# Interface Chemistry of a Three-Helix Minibinder on a DUF86 Domain

## The chemical problem

The target is a bacterial DUF86 domain-containing protein, and the site considered here mixes two kinds of surface. One is greasy: Pro99, Ile102, Val103 and Leu104 on helices, with Pro64, Ala65, Val107 and Pro115 in loops. The other is charged and mostly acidic: Glu96, Glu100, Asp106 and Asp111, with Arg70 close by. A binder must cover the first without stranding polar groups, and answer the second with charges of the right sign.

Target sequence: MQHDDNVYIGHMLETARKAVDRVAGKSRALYDAEEDLRIVLAHWVQIIGEAASKVSEVTRLRYPAIPWRRIVGMRHRIVHDYMNIDADILWQVVTESLPELIVLLDVPSADKDTP

The starting binder has 72 residues. Its helix 1 sets Trp7 against target Val107 and Pro115, and pairs Arg14 with target Asp106. On helix 2, Arg26 and Arg30 form salt bridges with target Glu96 and Glu100. Helix 3 lays Leu52 and Phe59 on the greasy patch.

Starting binder sequence: ETREERWVREQAERALSLMPRDVARRFGERILREARRDAAAGAYSPETLRNLLLIAAAFLFAAGVDVSPILQ

Predicted structure:
């Protein structure tokens, strides 16, 4: 049970890093022009949300700063009827929410190994 | 510099490598507000609350906010 949670958390972190790296240094104008980029980013956001949905409540309590419900549900705000991508929400997710998630997931455990 | 101050500075540097200062400020303010609200409702041990405050301080420090009141 908790072993599987570490796998899901690892998938969240790995995929979030890929998304942030892929958009790094790109202007909003370039992002707006590149539909293939938005499709890939939206796909990775869905993977992150799915992995987060599988993380147990016990494990979620170990990460109280993470807005779990928002992360799990963010794909619903991005994909509209007929599978259209909301480019504004996706941009906010990949440039703001995923960087926050990376920091929060990759923080050394303060409960166990405080510096 | 205390151990907590060093930890906060290091995490702030990581946050700035990933997000602008104004984004870090919004996240730090949210985490701080929610941690204090939930602590007042009895949600956290003192250790867990301290860790949340340090995380909030890291984001706020990244944004240029004086976090001395939080670290005291």
């Amino acid at each position: 049970m908790q072993h599987d949670d570490n796998v899901y958390i690892g998938h969240m972190l790995e995929t979030a890093r890929k998304a942030v790296d892929r958009v790094a240094g790109k202007s909003r104008a370039l992002y707006d022009a590149e539909e293939d980029l938005r499709i890939v980013l939206a796909h990775w956001v869905q993977i992150i949300g799915e992995a987060a949905s599988k993380v147990s409540e016990v494990t979620r309590l170990r990460y109280p700063a993470i807005p779990w419900r928002r992360i799990v549900g963010m794909r619903h705000r991005i994909v509209h009827d007929y599978m259209n991508i909301d480019a504004d929400i996706l941009w906010q997710v990949v440039t703001e929410s995923l960087p926050e998630l990376i920091v929060l997931l990759d923080v050394p455990s303060a409960d166990k190994d405080t510096p | 510099e205390t151990r907590e101050e060093r930890w906060v500075r290091e995490q702030a540097e990581r946050a700035l490598s990933l997000m602008p200062r104004d984004v870090a400020r919004r996240f730090g303010e949210r985490i701080l507000r929610e941690a204090r609200r939930d602590a007042a409702a009895g949600a956290y041990s003192p250790e867990t609350l301290r860790n949340l405050l340090l995380i909030a301080a890291a984001f706020l420090f990244a944004a240029g906010v004086d976090v001395s009141p939080i670290l005291q």

All structures and binding effects described below are computed predictions, not laboratory observations. Each variant is compared with the baseline, the best design so far.

## Arg30Lys + Ile55Leu

Both mutations are on the binder. Arg30, on helix 2, forms a salt bridge with target Glu100 but also lies near the like-charged Arg70. Ile55, on helix 3, only grazes target Leu104. The variant shows a predicted loss, and the baseline stands. The model offers no reliable placement, so new contacts cannot be read. Lysine keeps the positive charge, which suggests that charge alone may not replace arginine's larger, hydrogen-bonding head group.

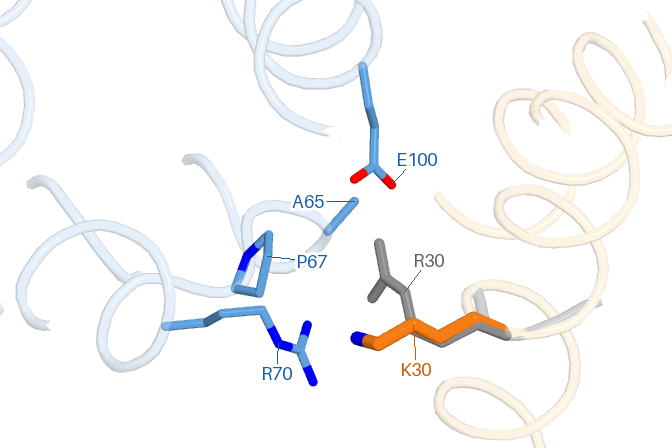
Arg30Lys laid onto the earlier design's pose, with the old side chain gray, the new one orange and target Ala65, Pro67, Arg70 and Glu100 blue. The close-ups each come from a single predicted structure, whose polar contacts are dashed; the discussion ignores those that don't recur across predictions.

## Arg30Thr + Phe59Met

The same arginine now becomes a short, neutral threonine. With it, Phe59 on helix 3, which rests on target Val103 and Leu104, becomes methionine. The predicted effect is negative, and the variant is dropped. Its pose is again too uncertain to interpret. Threonine cannot form a salt bridge with Glu100, a likely cost, though the Phe59 change may contribute.

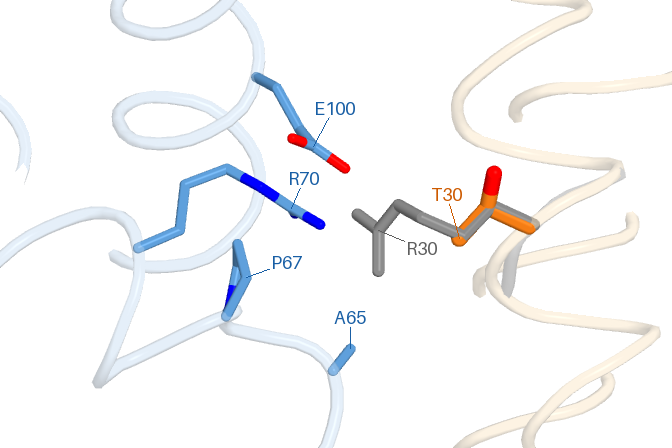
Arg30Thr laid onto the earlier design's pose, with target Ala65, Pro67, Arg70 and Glu100.

## Leu49Asp + Asn51Tyr

These mutations sit two residues apart on helix 3. Leu49 has no lasting target contact, while Asn51 lies against target Ala110. Together they give a predicted loss, leaving the baseline unchanged. No dependable contacts emerge for either new residue, so the cause stays open; tyrosine's broad, rigid ring may simply fit poorly here.

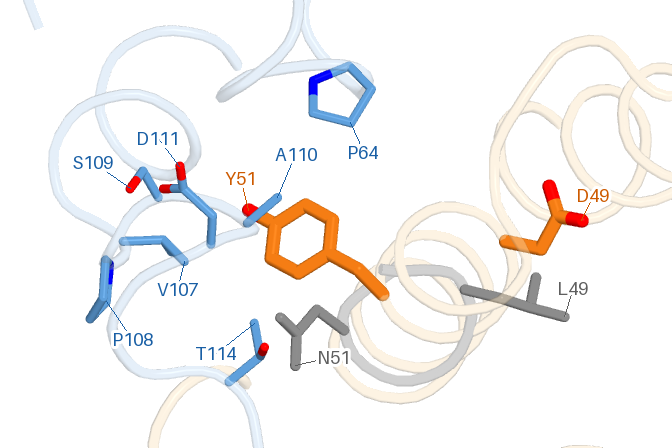
Asn51Tyr and Leu49Asp, with target Pro64, Val107, Pro108, Ser109, Ala110, Asp111 and Thr114.

## Glu47Lys + Phe59Tyr

Glu47, at the start of helix 3, sits near target Asp111, acid facing acid. Its replacement by lysine reverses the charge. Phe59Tyr adds a hydroxyl to the ring that covers target Val103 and Leu104. On paper the first mutation looks helpful, yet the pair brings a predicted loss and is not kept. The model cannot place this variant confidently. The added hydroxyl may suit the greasy patch badly, but the two effects cannot be separated.

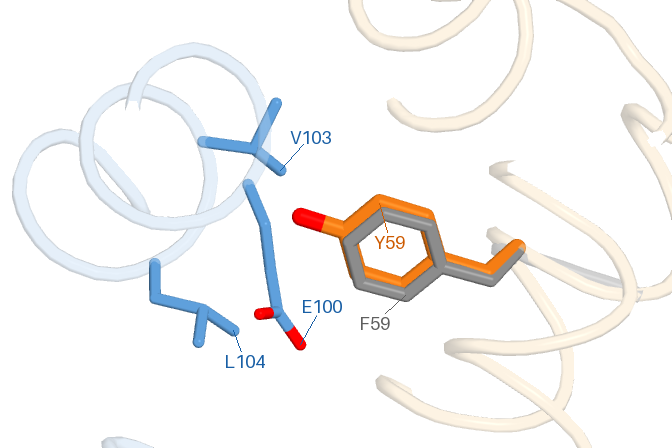
Phe59Tyr laid onto the earlier design's pose, with target Glu100, Val103 and Leu104.

## Met19Phe + Tyr44Ile

Both positions are in binder loops. Met19 covers target Pro99, and Tyr44 makes only a slight contact with target Pro64. The predicted effect is negative, and the baseline is retained. With no trustworthy pose, the contacts do not explain why. Phenylalanine is stiffer than methionine and may adapt less well to Pro99.

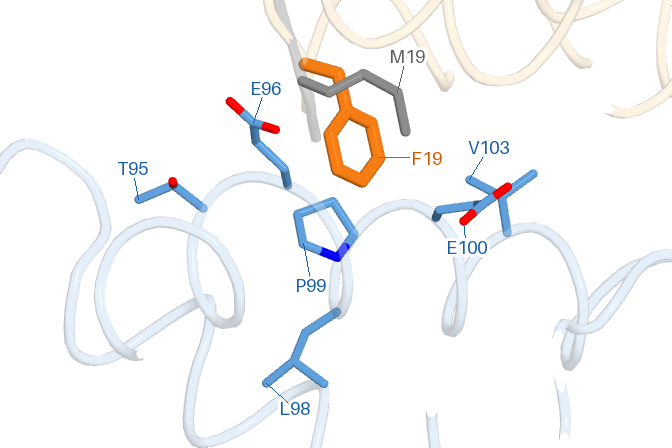
Met19Phe laid onto the earlier design's pose, with target Thr95, Glu96, Leu98, Pro99, Glu100 and Val103.

## Arg3Lys + Asn51Arg

Arg3, near the start of helix 1, lies on target Pro115. Asn51, on helix 3, touches target Ala110. One mutation keeps a positive charge; the other introduces one. The variant shows a clear predicted gain and becomes the new baseline.

Lys3 still covers Pro115. Arg51 forms a salt bridge with target Asp111, and its side chain hydrogen-bonds to the backbone of target Arg62. Nearby, Thr48 now meets target Pro64, and Ile55 rests on target Ala65. The likely reason is the new positive charge beside an acid, though the Arg3 change was not tested apart.

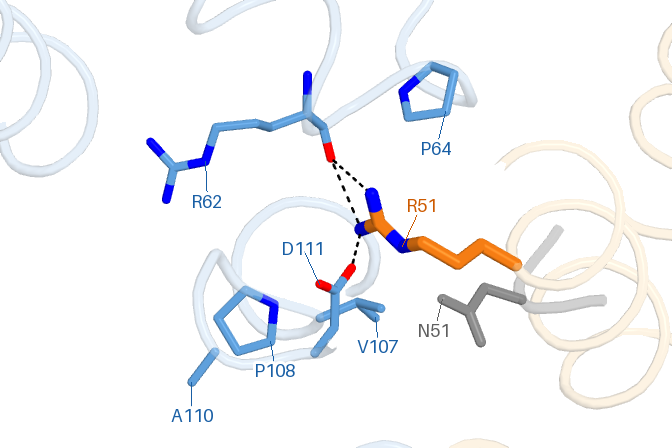
Asn51Arg, with target Arg62, Pro64, Val107, Pro108, Ala110 and Asp111.

## Leu18Ile + Ile55Trp

In the new baseline, helix 1 places Leu18 on target Ile102, and helix 3 places Ile55 on target Ala65. Leu18Ile alters shape but not polarity, whereas Ile55Trp adds a large aromatic surface. The outcome is a predicted loss, so neither mutation is carried forward. The modelled pose is unreliable, and the contacts cannot say which mutation is responsible. A branched isoleucine may match Ile102 less well.

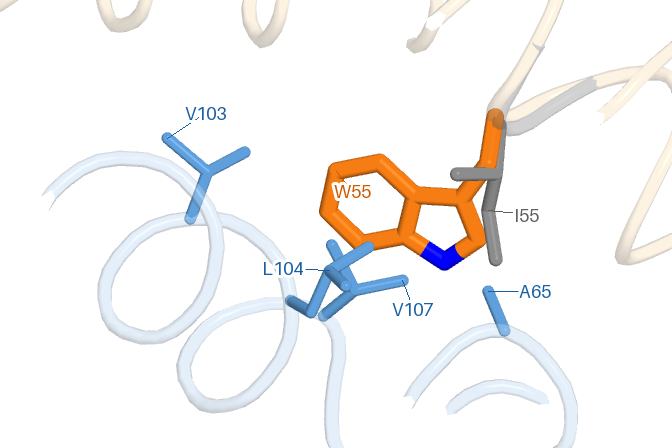
Ile55Trp laid onto the earlier design's pose, with target Ala65, Val103, Leu104 and Val107.

## Ala15Leu + Leu52Phe

Ala15, on helix 1, barely reaches target Val103. Leu52, on helix 3, covers target Pro64 and Ala65. Both become larger, still greasy residues. The predicted loss is large, and the baseline remains. No confident arrangement results; the extra bulk may crowd a close-fitting interface at one position or both.

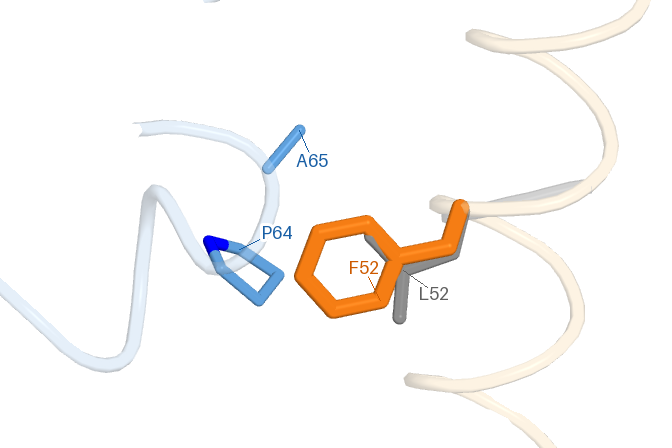
Leu52Phe laid onto the earlier design's pose, with target Pro64 and Ala65.

## Glu4Leu + Ala15Arg

Helix 1 carries both mutations: Glu4 lies against target Pro115, and Ala15 just brushes target Val103. The variant gives a predicted loss and is set aside.

Here the binder shifts on the target. Leu4 has no steady contact. Arg15 reaches target Ile102 and pairs with target Asp21, but also nears the like-charged Arg17. Trp7, Leu16 and Met19 pick up contacts with target Pro108, Val103 and Glu96, while Arg14 loses Asp106 and Leu18 loses Ile102. The new salt bridge probably does not repay those losses.

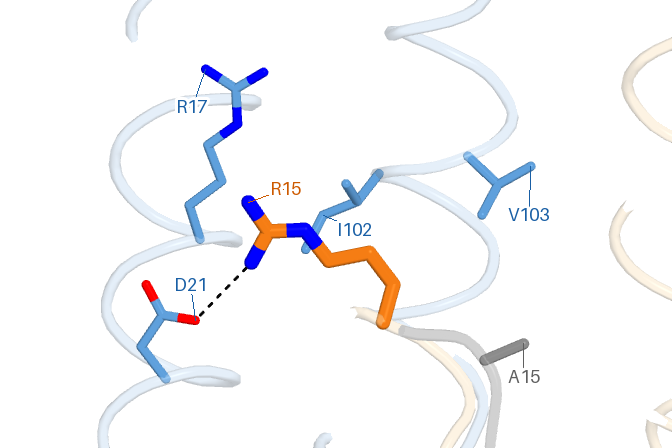
Ala15Arg, with the old binder laid onto the new pose and target Arg17, Asp21, Ile102 and Val103.

## Ile31Gln + Ile55Trp

Ile31, on helix 2, makes a faint contact with target Glu100. Ile55 rests on target Ala65, and its change to tryptophan returns with a different partner. This time there is a large predicted gain, and the variant becomes the baseline.

Trp55 covers target Ala65, Val103, Leu104 and Val107, while Gln31 only skims Ala65. Arg14 now lies on Val103, Met19 on Glu100 and Phe27 on Leu104. The salt bridges from Arg14 to Asp106 and from Arg51 to Asp111 are lost, as is Phe27's contact with Glu96. The broad aromatic surface probably outweighs these losses. Since the same tryptophan failed beside Leu18Ile, the partner mutation evidently matters.

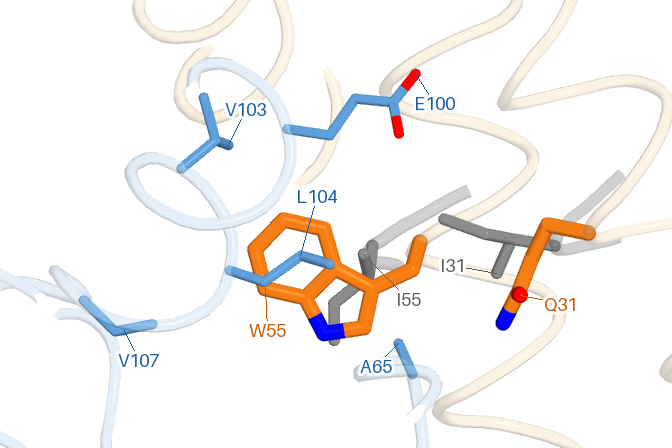
Ile55Trp and Ile31Gln, with target Ala65, Glu100, Val103, Leu104 and Val107.

## Arg14Thr + Leu52Thr

In this baseline, Arg14's side chain hydrogen-bonds to the backbone of target Val103 and Asp106 and lies along Val103. Leu52 covers target Pro64 and Ala65. Replacing both with threonine causes a large predicted loss, and the baseline holds.

Thr14 hardly meets Val103, and Thr52 hardly meets Pro64. Gln31 gains contact with Ala65, but Leu54 leaves target Pro115. Two short side chains probably cannot span what the longer ones covered.

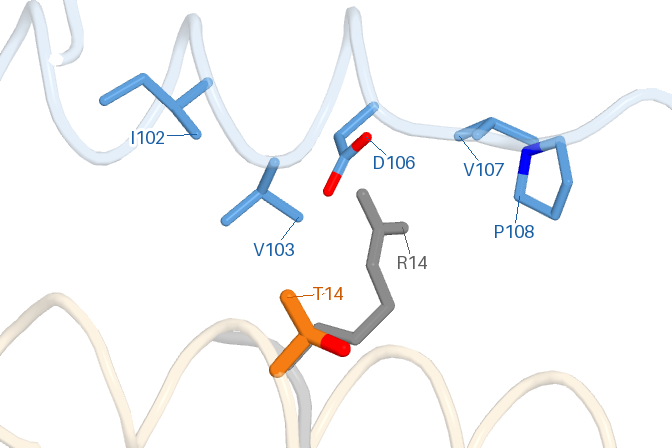
Arg14Thr, with target Ile102, Val103, Asp106, Val107 and Pro108.

## Trp7Gln + Arg14Tyr

Trp7 now lies against target Asp111 and Thr114. It becomes glutamine, while Arg14, with the backbone hydrogen bonds just described, becomes tyrosine. The predicted effect is strongly negative, and the variant is discarded.

Gln7 keeps no steady contact. Tyr14 still touches Val103 and Asp106 and hydrogen-bonds to Asp106, yet Leu54 again loses Pro115. Loss of the tryptophan's aromatic surface is a plausible cause, although Tyr14 may share it.

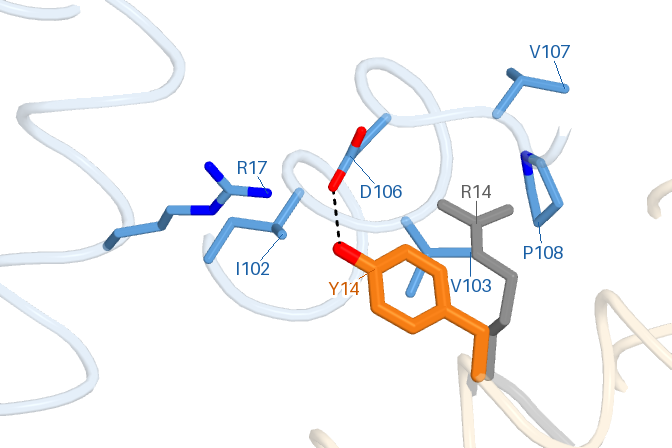
Arg14Tyr, with target Arg17, Ile102, Val103, Asp106, Val107 and Pro108.

## Gln31Ile + Leu52Arg

Gln31, which barely meets target Ala65, reverts to isoleucine. Leu52, on target Pro64 and Ala65, becomes a charged arginine. A large predicted loss follows, and the baseline is kept.

The binder adopts a different pose, in which Arg52 pairs with target Glu50 and Ile31 grazes target His43. A positive charge is a poor match for the greasy Pro64 and Ala65, which may favor the move towards an acid elsewhere.

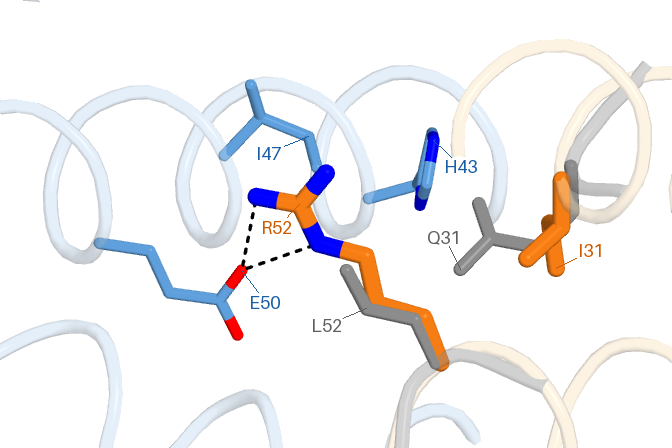
Leu52Arg and Gln31Ile, with the old binder laid onto the new pose and target His43, Ile47 and Glu50.

## Arg14Tyr + Phe59Tyr

Two earlier mutations meet here for the first time. Arg14 holds the backbone of target Val103 and Asp106, and Phe59 covers target Val103 and Leu104. The pair produces a large predicted loss and goes no further. The pose is not dependable. Tyrosine lacks arginine's charge at position 14 and adds polarity at position 59; either could hurt.

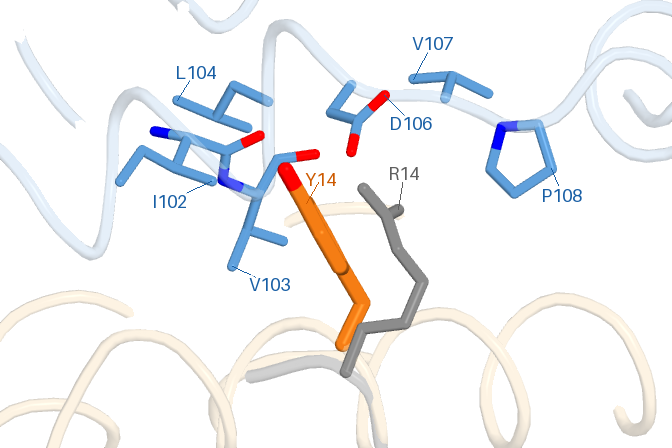
Arg14Tyr laid onto the earlier design's pose, with target Ile102, Val103, Leu104, Asp106, Val107 and Pro108.

## Val23Glu + Arg51Val

Val23, on helix 2, rests against target Glu96. Arg51, on helix 3, hydrogen-bonds through its side chain to the backbone of target Arg62 and lies on Pro64. The predicted effect is strongly negative, so the baseline survives. The model finds no firm placement. Glu23 would bring a negative charge towards Glu96, while Val51 cannot replace the arginine's hydrogen bond; both are likely costs.

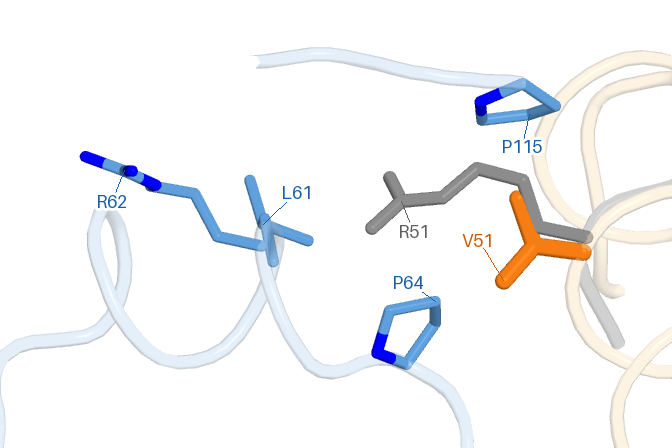
Arg51Val, with target Leu61, Arg62, Pro64 and Pro115.

## Leu54Arg + Trp55Leu

These neighbors share helix 3. Leu54 meets target Pro115, and Trp55 spans target Ala65, Val103, Leu104 and Val107. The variant suffers a large predicted loss and is rejected.

Arg54 still covers Pro115, but Leu55 keeps only Leu104. Leu18 gains Pro99, while Arg14 loses its contacts with Val103. The smaller, non-aromatic leucine probably leaves much of the greasy patch uncovered.

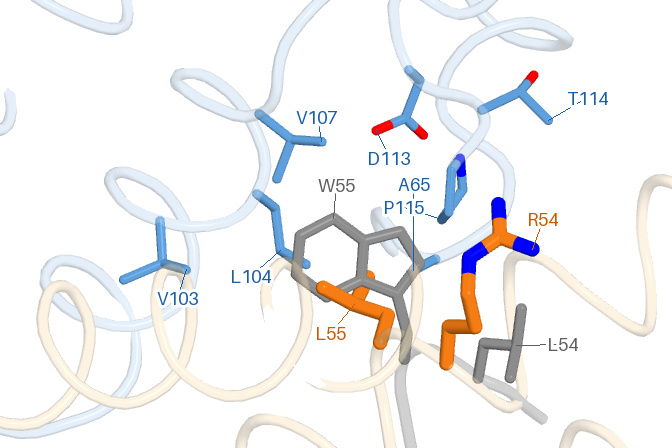
Trp55Leu and Leu54Arg, with target Ala65, Val103, Leu104, Val107, Asp113, Thr114 and Pro115.

## The final design

The best design overall combines Arg3Lys + Asn51Arg with Ile31Gln + Ile55Trp. It shows a large predicted gain over the starting binder, with a confidently modelled interface.

Final binder sequence: ETKEERWVREQAERALSLMPRDVARRFGERQLREARRDAAAGAYSPETLRRLLLWAAAFLFAAGVDVSPILQ

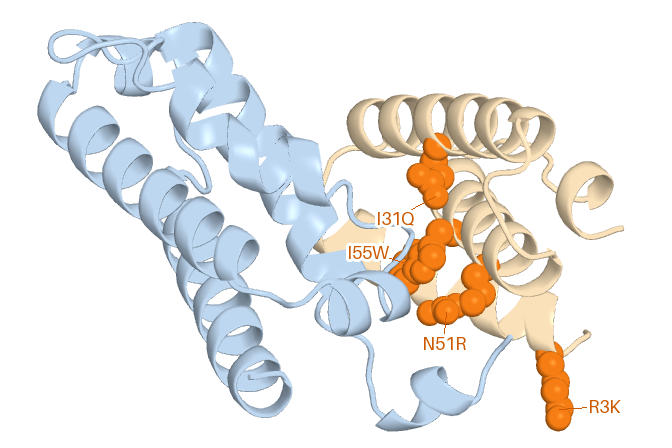
The whole final complex, with the target pale blue, the binder pale orange and the side chains that differ from the start shown as orange spheres.

## What this target wants from a binder

The predictions favor a broad greasy face on helix 3. Position 55 suits tryptophan, which covers Ala65, Val103, Leu104 and Val107, provided its partner mutations are compatible. Position 52 favors leucine: phenylalanine, threonine and arginine all accompany large losses, though always in pairs. Phenylalanine at 59 is likewise preferred over methionine or tyrosine, with the same doubt.

Arginine appears useful at three positions. At 14 and 51 it reaches the target's backbone, and at 30 it pairs with Glu100. Neither lysine nor threonine succeeds at 30, but neither was tried alone. Arg26, paired with Glu96, was never varied.

On helix 1, Trp7 and Leu18 seem worth keeping for their aromatic and greasy contacts. Ala15 is best left small, since both larger replacements belong to losing variants. Met19 and Val23 also appear well suited to the surface around Pro99 and Glu96.

The predictions advise against placing charge on Pro64 and Ala65, adding acids near Glu96, or trading long contact-making side chains for short ones. A new salt bridge is no guarantee of improvement: Arg15 and Arg52 each form one, yet both variants lose the baseline's binding pose.